# Designing a minibinder for a pyruvate formate lyase family protein

The target is a pyruvate formate lyase family protein from Gammaproteobacteria.

Target sequence: VDYGKVLKIGFRGIINEVSRALESLDRTEPGYIKKEQFYNAVLISYNAAIRFAHRYAEEASRLAQQESNPTRKRELEQIAQNCTSVPEYGATTFWEACQTFWFIQSMLQIESSGHSISPGRFDQYMYPYLESDKSISREFAQELVDCCWI

Starting binder: SSDDFFYSDLIFDASMGAQFYVLAEFAENGDEEEVRKKLKKIYDALKNAAEEVDDPEEKEQLEEVIDYLESLLN

Structure prediction before any mutation:
């Protein structure tokens, strides 16, 4: 899985690339039908992944409305806000980047959830977002990493 | 080339997407017939792609997802 690509352009970016490839597909070339079927399967799959993230955002919002602890309520509201944007679009904050990583890692049934990424590789993916996100404290950034497990 | 891009870059993305599709649509009270029809399209596309994948490790991983989808369709 290309985590860097999803972090940068999101599932919507991949959908756009595949759609453009589908529109430019040479209909006279052998194998056209198989390529078309494959591109359509990717489109169906990633549109469903986006819907899943939006439903997760809706659930986080509902939980936030019921939450009596003000710190936990604010966390749930931020999660809902994040999942409205990622992984459909690229991540722009460290928390959004963690959220994207969580969606990919927790949903992969074929790859082990931590064994396919070394700690150094995770740091390389995430460090630019930590460095550029001046709104997050180092302590809170560490807390997010611990919650998402890496 | 862009053609090479699609098979090598999208095999695991399509596998991941298929799993998302199952989770997103199977758990929702939607039109079961329509969900199964779209799942069949994904399944058929992955089977075709598996015949063209050369890397044995990638092929095995793809076949595991295909087997999972087959169990849901039958």
């Amino acid at each position: 899985v290309d985590y860097g690509k999803v972090l940068k352009i999101g599932f919507r970016g991949i959908i756009n690339e595949v759609s453009r490839a589908l529109e430019s597909l040479d209909r006279t070339e052998p194998g056209y039908i198989k390529k078309e079927q494959f591109y359509n399967a990717v489109l169906i799959s990633y549109n469903a992944a986006i819907r899943f993230a939006h439903r997760y955002a809706e659930e986080a919002s509902r939980l936030a409305q019921q939450e009596s602890n003000p710190t936990r309520k604010r966390e749930l509201e931020q999660i809902a806000q994040n999942c409205t944007s990622v992984p459909e679009y690229g991540a722009t904050t460290f928390w959004e980047a963690c959220q994207t990583f969580w969606f990919i890692q927790s949903m992969l049934q074929i790859e082990s959830s931590g064994h396919s990424i070394s700690p150094g590789r995770f740091d390389q993916y995430m460090y630019p977002y930590l460095e550029s996100d001046k709104s997050i404290s180092r302590e809170f950034a560490q807390e997010l990493v611990d919650c998402c497990w890496i | 080339s862009s053609d090479d891009f699609f098979y090598s870059d999208l095999i695991f993305d399509a596998s991941m997407g298929a799993q998302f599709y199952v989770l997103a649509e199977f758990a929702e009270n939607g039109d079961e017939e329509e969900v199964r029809k779209k799942l069949k399209k994904i399944y058929d596309a992955l089977k075709n792609a598996a015949e063209e994948v050369d890397d044995p490790e990638e092929k095995e991983q793809l076949e595991e997802v295909i087997d999972y989808l087959e169990s849901l369709l039958n």

Every structure and binding outcome here is a computer prediction, not a measurement.

## The N-terminal loop and first helix

The first mutant, p.Phe5Asp/p.Phe6Lys, leaves computed binding essentially unchanged. Binder position 5 makes no lasting contact either way. Binder Phe6 lies against target Val18, Ala21 and Tyr39, whereas lysine only grazes target Glu17, so that ring seems dispensable here. The starting design stays.

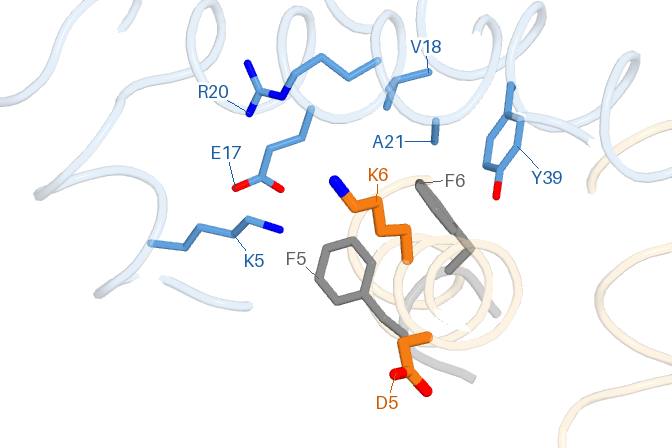
The p.Phe5Asp/p.Phe6Lys site with target Glu17, Val18, Ala21 and Tyr39; old side chains are gray, new ones orange and target residues blue. Dashes in these pictures mark polar contacts in a single prediction; the text follows the consensus of the predictions, so the two can differ.

With p.Met16Lys/p.Glu25Gln, computed binding drops sharply, and the mutant cannot be placed reliably. Binder Met16 sits among target Val1, Phe11, Tyr46, Ile104 and Leu108, an oily setting that probably resists a charge. Glutamine also cannot reproduce binder Glu25's salt bridge to target Arg51. Neither change is kept.

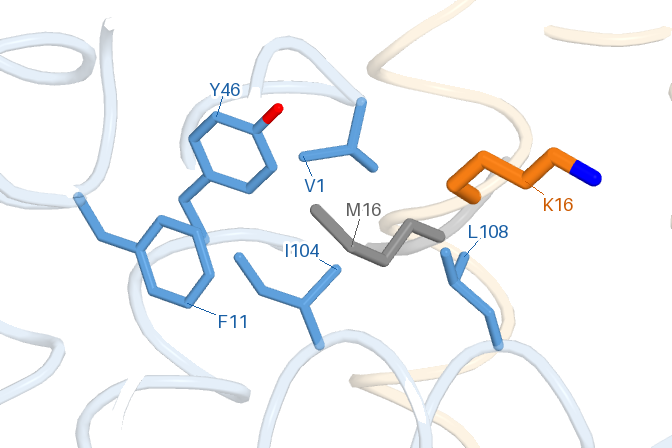
Position 16 in p.Met16Lys, with target Val1, Phe11, Tyr46 and Leu108.

Next, p.Phe20Leu/p.Val65Thr is predicted to strengthen binding greatly. Binder Leu20 retains the phenylalanine's contacts with target Phe11, Ala49 and Met107 and adds Tyr46, perhaps because a branched side chain fits this hollow better. Binder Thr65 only brushes target Ile110, while binder Asp13 gains a salt bridge to target Lys5. Credit cannot be divided, and both changes enter the best design so far.

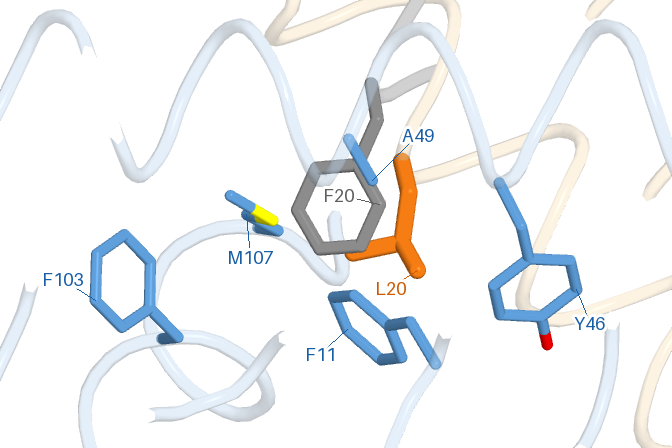
A close view of p.Phe20Leu among target Phe11, Tyr46, Ala49 and Met107.

Computed binding goes up with p.Leu23Pro/p.Leu46Phe. Proline at binder position 23 keeps target Met107 but gives up Phe52. In the second helix, binder Phe46 rests against target Phe38, which leucine hardly reached, and binder Phe5 now engages target Gly31 and Lys35. Fuller aromatic packing may explain the gain, though neither change is tested alone. This becomes the best design so far, and the next mutants build on it.

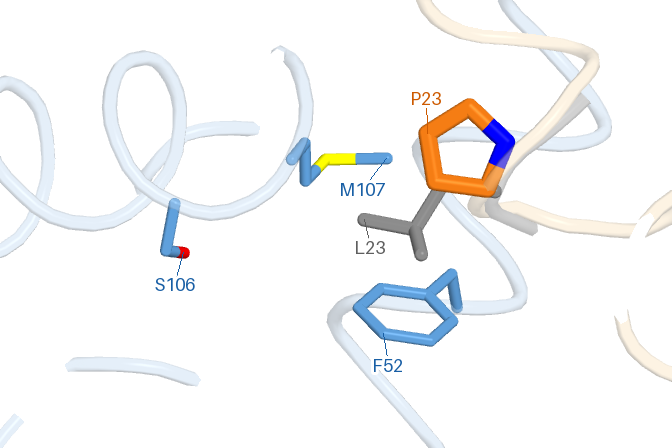
The p.Leu23Pro change beside target Phe52 and Met107.

## The second helix and its neighbors

The mutant p.Lys41Asp/p.Asn48Asp makes little difference to computed binding and is set aside. Binder position 41 lets go of target Ile44, and position 48 stays against target Lys34 but loses its hydrogen bond to Gln37. Neither lost contact appears essential.

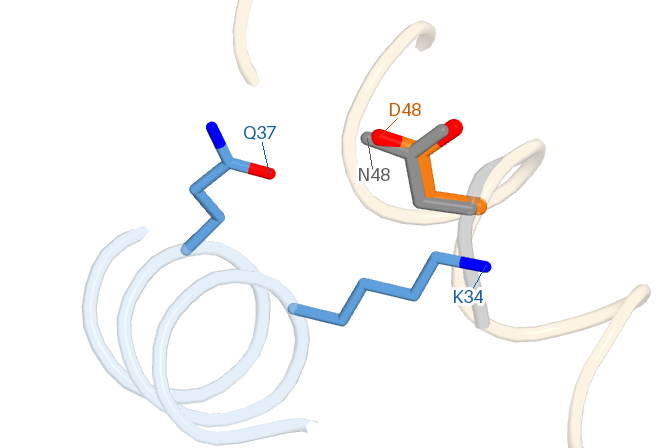
Target Lys34 and Gln37 around p.Asn48Asp.

By contrast, p.Ile42Arg/p.Phe46Tyr is predicted to weaken binding severely, leaving no trustworthy bound arrangement. Binder Ile42 normally meets target Ala41 and Ile44, and binder Phe46 meets target Phe38. A charge and a hydroxyl may both be hard to accommodate on these nonpolar surfaces.

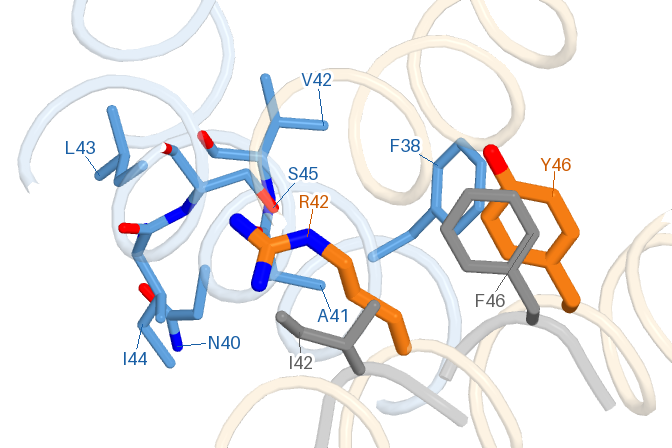
The p.Ile42Arg/p.Phe46Tyr mutant laid onto the earlier pose, with target Phe38, Ala41 and Ile44.

Computed binding also falls steeply for p.Glu25Lys/p.Ile42Lys, whose position on the target is uncertain. One lysine replaces the acidic partner of target Arg51 with a like charge, and the other puts a charge by target Ala41 and Ile44. Either could be responsible.

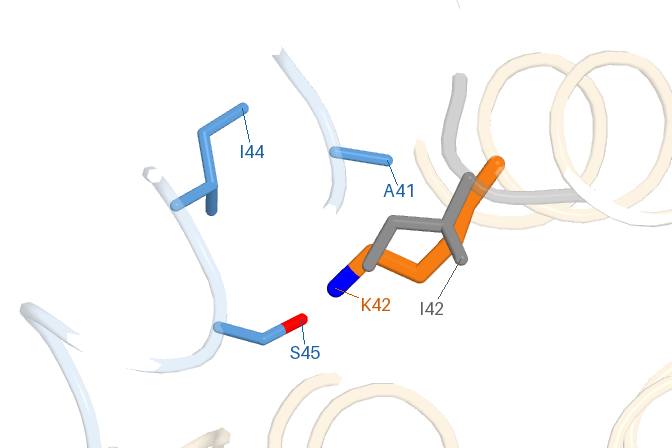
The p.Ile42Lys change near target Ala41, Ile44 and Ser45.

## Loop and helix contacts across the target face

For p.Phe5Leu/p.Gln19Val, computed binding goes down a long way. Binder Val19 improves on glutamine's faint contact with target Leu108. However, binder Phe5 had been touching target Gly31, Lys34 and Lys35, with a backbone hydrogen bond to Lys35, and leucine holds none of these. Position 5 seemed expendable in the starting design, but may matter now that the loop engages differently.

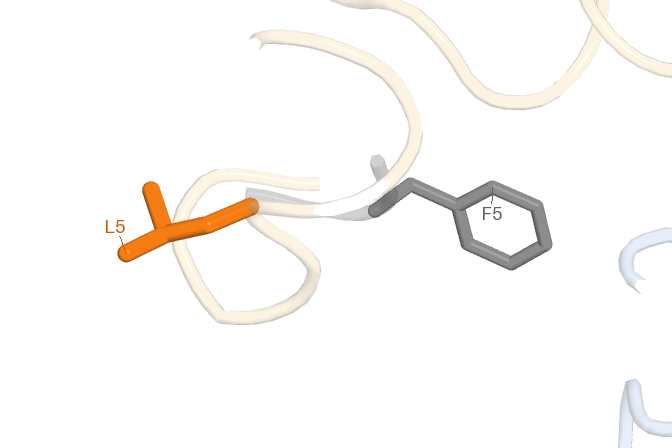
The p.Phe5Leu change, with the old binder laid onto the new pose and no target residue close enough to draw.

The pair p.Glu25Asp/p.Phe46Val is predicted to weaken binding greatly. Binder Asp25 still forms the salt bridge to target Arg51, but the small Val46 no longer reaches target Phe38, and binder Phe5 loses its hold too. Lost packing looks the likelier cause.

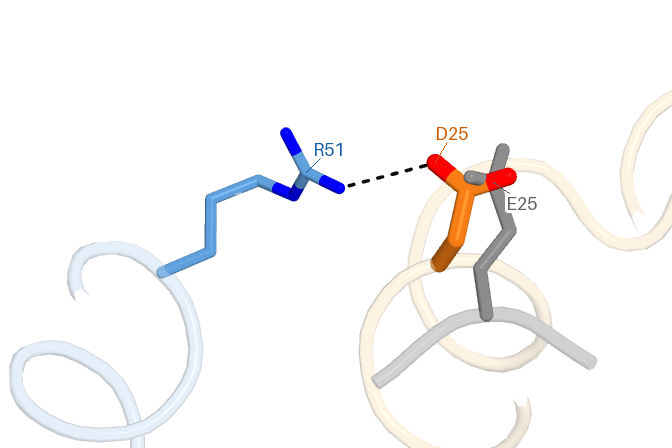
Target Arg51 and p.Glu25Asp, with the old binder laid onto the new pose.

With p.Tyr21Val/p.Lys38Pro, computed binding holds about level. Binder Val21 keeps target Ser45 but loses Ile44 and Ala48, and Pro38 only skims target Ile44. Removing the lysine's charge from beside target Arg51, which gains a salt bridge with binder Glu28, may compensate. The best design so far is unchanged.

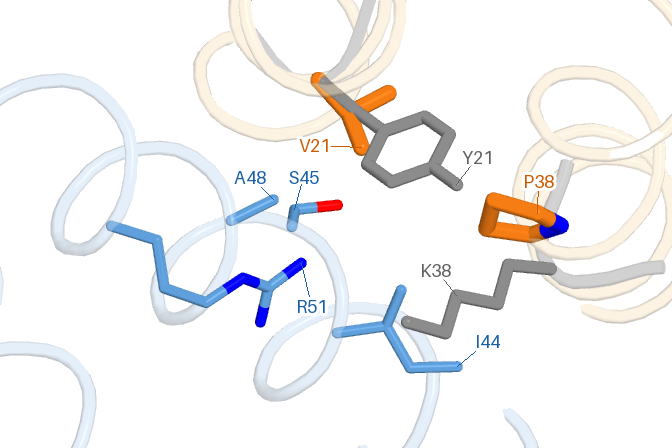
The p.Tyr21Val/p.Lys38Pro pair with target Ile44, Ser45, Ala48 and Arg51.

A large drop in computed binding follows p.Leu10Asn/p.Ile42Leu, and no dependable complex emerges. Binder Leu10 lies against target Phe38 and Tyr39, where a polar amide is probably a poor substitute. Leucine at binder position 42 preserves hydrophobicity, but its different shape could also contribute.

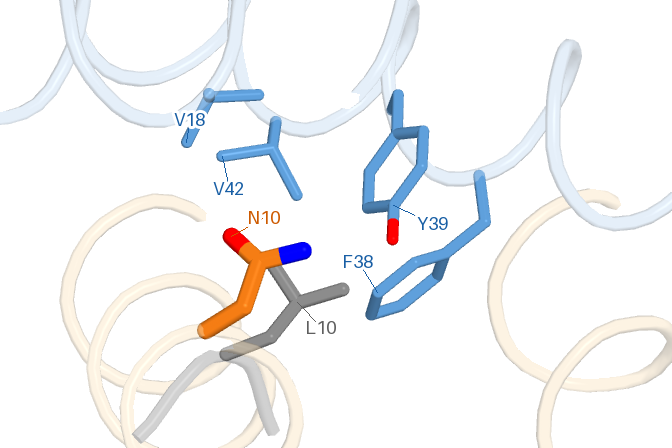
The p.Leu10Asn site with target Val18, Phe38, Tyr39 and Val42.

Computed binding goes down with p.Tyr7Met/p.Glu52Asp. Binder Tyr7 contacts target Ala21 and Tyr39, while methionine moves to Glu17 and Val18. Binder Asp52 keeps the salt bridge to target Lys34 but lacks glutamate's packing against it. Both replacements may fit less snugly.

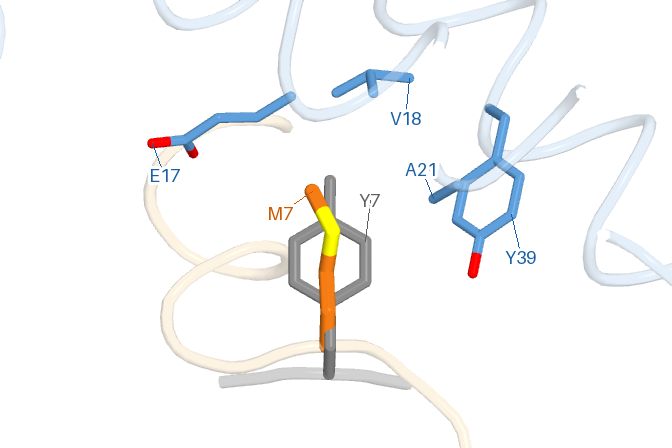
Target Glu17, Val18, Ala21 and Tyr39 around p.Tyr7Met.

The mutant p.Gly17Tyr/p.Glu52Lys is predicted to weaken binding substantially. Binder Gly17 makes a backbone hydrogen bond to target Tyr46. Tyrosine instead touches target Phe11, Ser45, Tyr46 and Ala49, but the binder shifts and its Phe5 loses contacts, suggesting that the ring needs too much room. Binder Lys52 also forfeits the salt bridge to target Lys34.

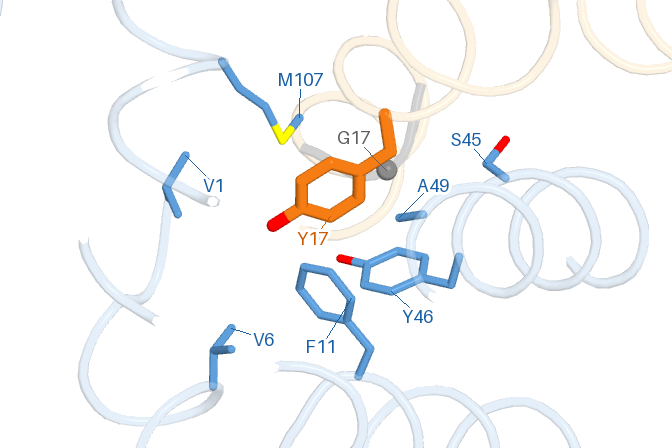
The p.Gly17Tyr change among target Phe11, Ser45, Tyr46 and Ala49.

Computed binding plunges with p.Glu25Asn/p.Ala49Gly, and the binding mode is unresolved. Neutral asparagine cannot form a salt bridge with target Arg51. Glycine removes the methyl group that binder Ala49 sets against target Phe38, and may also loosen the helix.

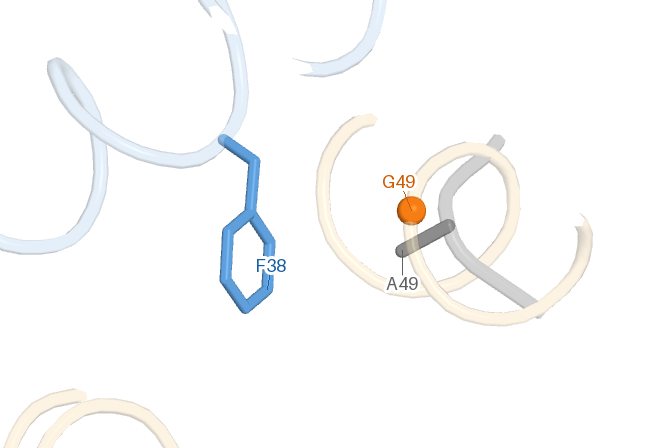
Target Phe38 beside p.Ala49Gly.

## Polar side chains and nearby packing

Computed binding hardly moves for p.Glu28Asp/p.Lys38Gln, which is not carried forward. Binder Glu28 has no persistent contact, and aspartate only brushes target Arg55. Binder Gln38 keeps the contact with target Ile44 while removing a positive charge near Arg51, so that repulsion seems to cost little.

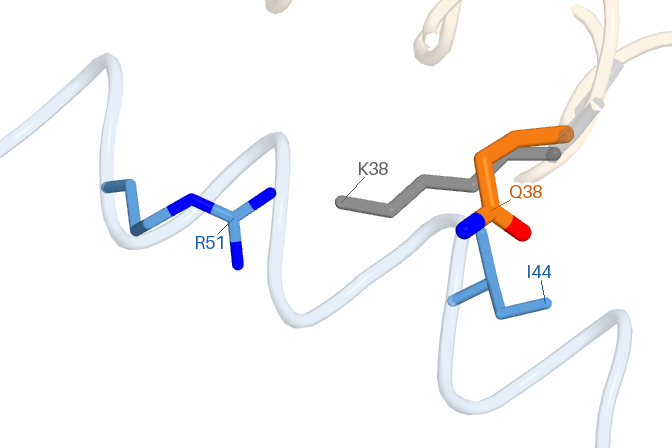
The p.Lys38Gln change with target Ile44 and Arg51.

With p.Gln19Lys/p.Phe46Leu, computed binding goes down sharply. Binder position 19 remains marginal, near target Met107 and Leu108. Restoring leucine at position 46 leaves only a glancing contact with target Phe38, and binder Phe5 disengages, as it did with Val46. This suggests that Phe46 helps seat the loop, although a second change accompanies both tests.

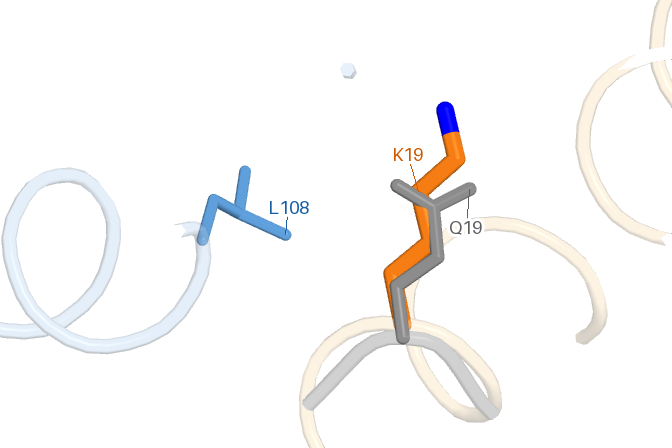
Target Leu108 next to p.Gln19Lys.

The combination p.Asn48Lys/p.Leu62Phe is predicted to weaken binding greatly. Yet binder Lys48 still contacts target Lys34 and Gln37, and Phe62, in the third helix, still meets target Phe38. These contacts do not explain the drop, though binder Ile11's separation from target Phe38 hints at crowding.

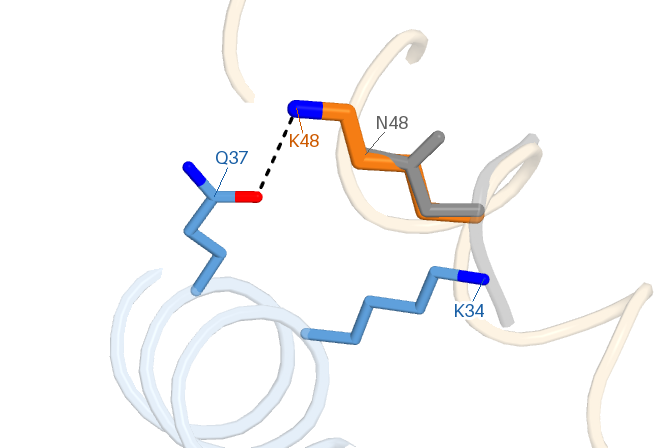
The p.Asn48Lys site with target Lys34 and Gln37.

For p.Tyr21Phe/p.Asn48Gly, computed binding stays about the same. Binder Phe21 keeps the contacts with target Ile44, Ser45 and Ala48, so the hydroxyl seems unnecessary. Binder Gly48 loses the hydrogen bond to target Gln37 and most contact with Lys34, apparently at little cost. Neither change is adopted.

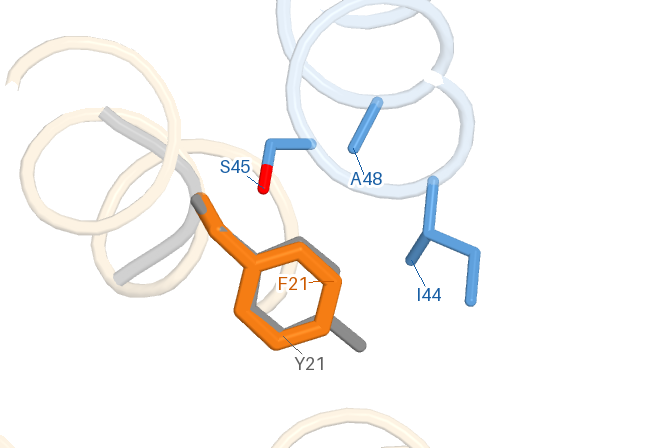
The p.Tyr21Phe change against target Ile44, Ser45 and Ala48.

## The whole interface

The best design overall carries p.Phe20Leu/p.Leu23Pro/p.Leu46Phe/p.Val65Thr. Its interface is confidently modelled, and its predicted binding is far stronger than the starting design's.

Final binder: SSDDFFYSDLIFDASMGAQLYVPAEFAENGDEEEVRKKLKKIYDAFKNAAEEVDDPEEKEQLEETIDYLESLLN

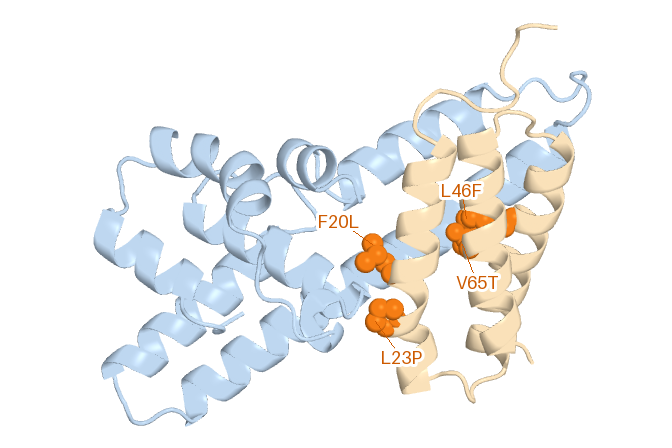
The final complex, with the target pale blue, the binder pale orange and side chains that differ from the start as orange spheres.

Because changes came in pairs, each position's role is an inference. The predictions favor covering two hydrophobic areas. Target Phe38 is surrounded by binder Leu10, Ile11, Ala14, Ala45, Phe46, Ala49 and Leu62, with phenylalanine at 46 favored over leucine, valine or tyrosine. The patch formed by target Val1, Phe11, Tyr46, Ala49 and Met107 suits binder Met16 and Leu20, with a tiny Gly17 between them.

Around these, the predictions favor aromatic binder residues at 5 and 7, isoleucine at 42 against target Ala41 and Ile44, and acids at 13, 25 and 52 facing target Lys5, Arg51 and Lys34. Binder positions 21, 28, 38 and 41 look more forgiving, and 48 tolerates aspartate or glycine. The predictions argue against charged or polar groups in the hydrophobic areas, extra bulk at 17 or 62, and removing or reversing the charges that face the target's basic residues.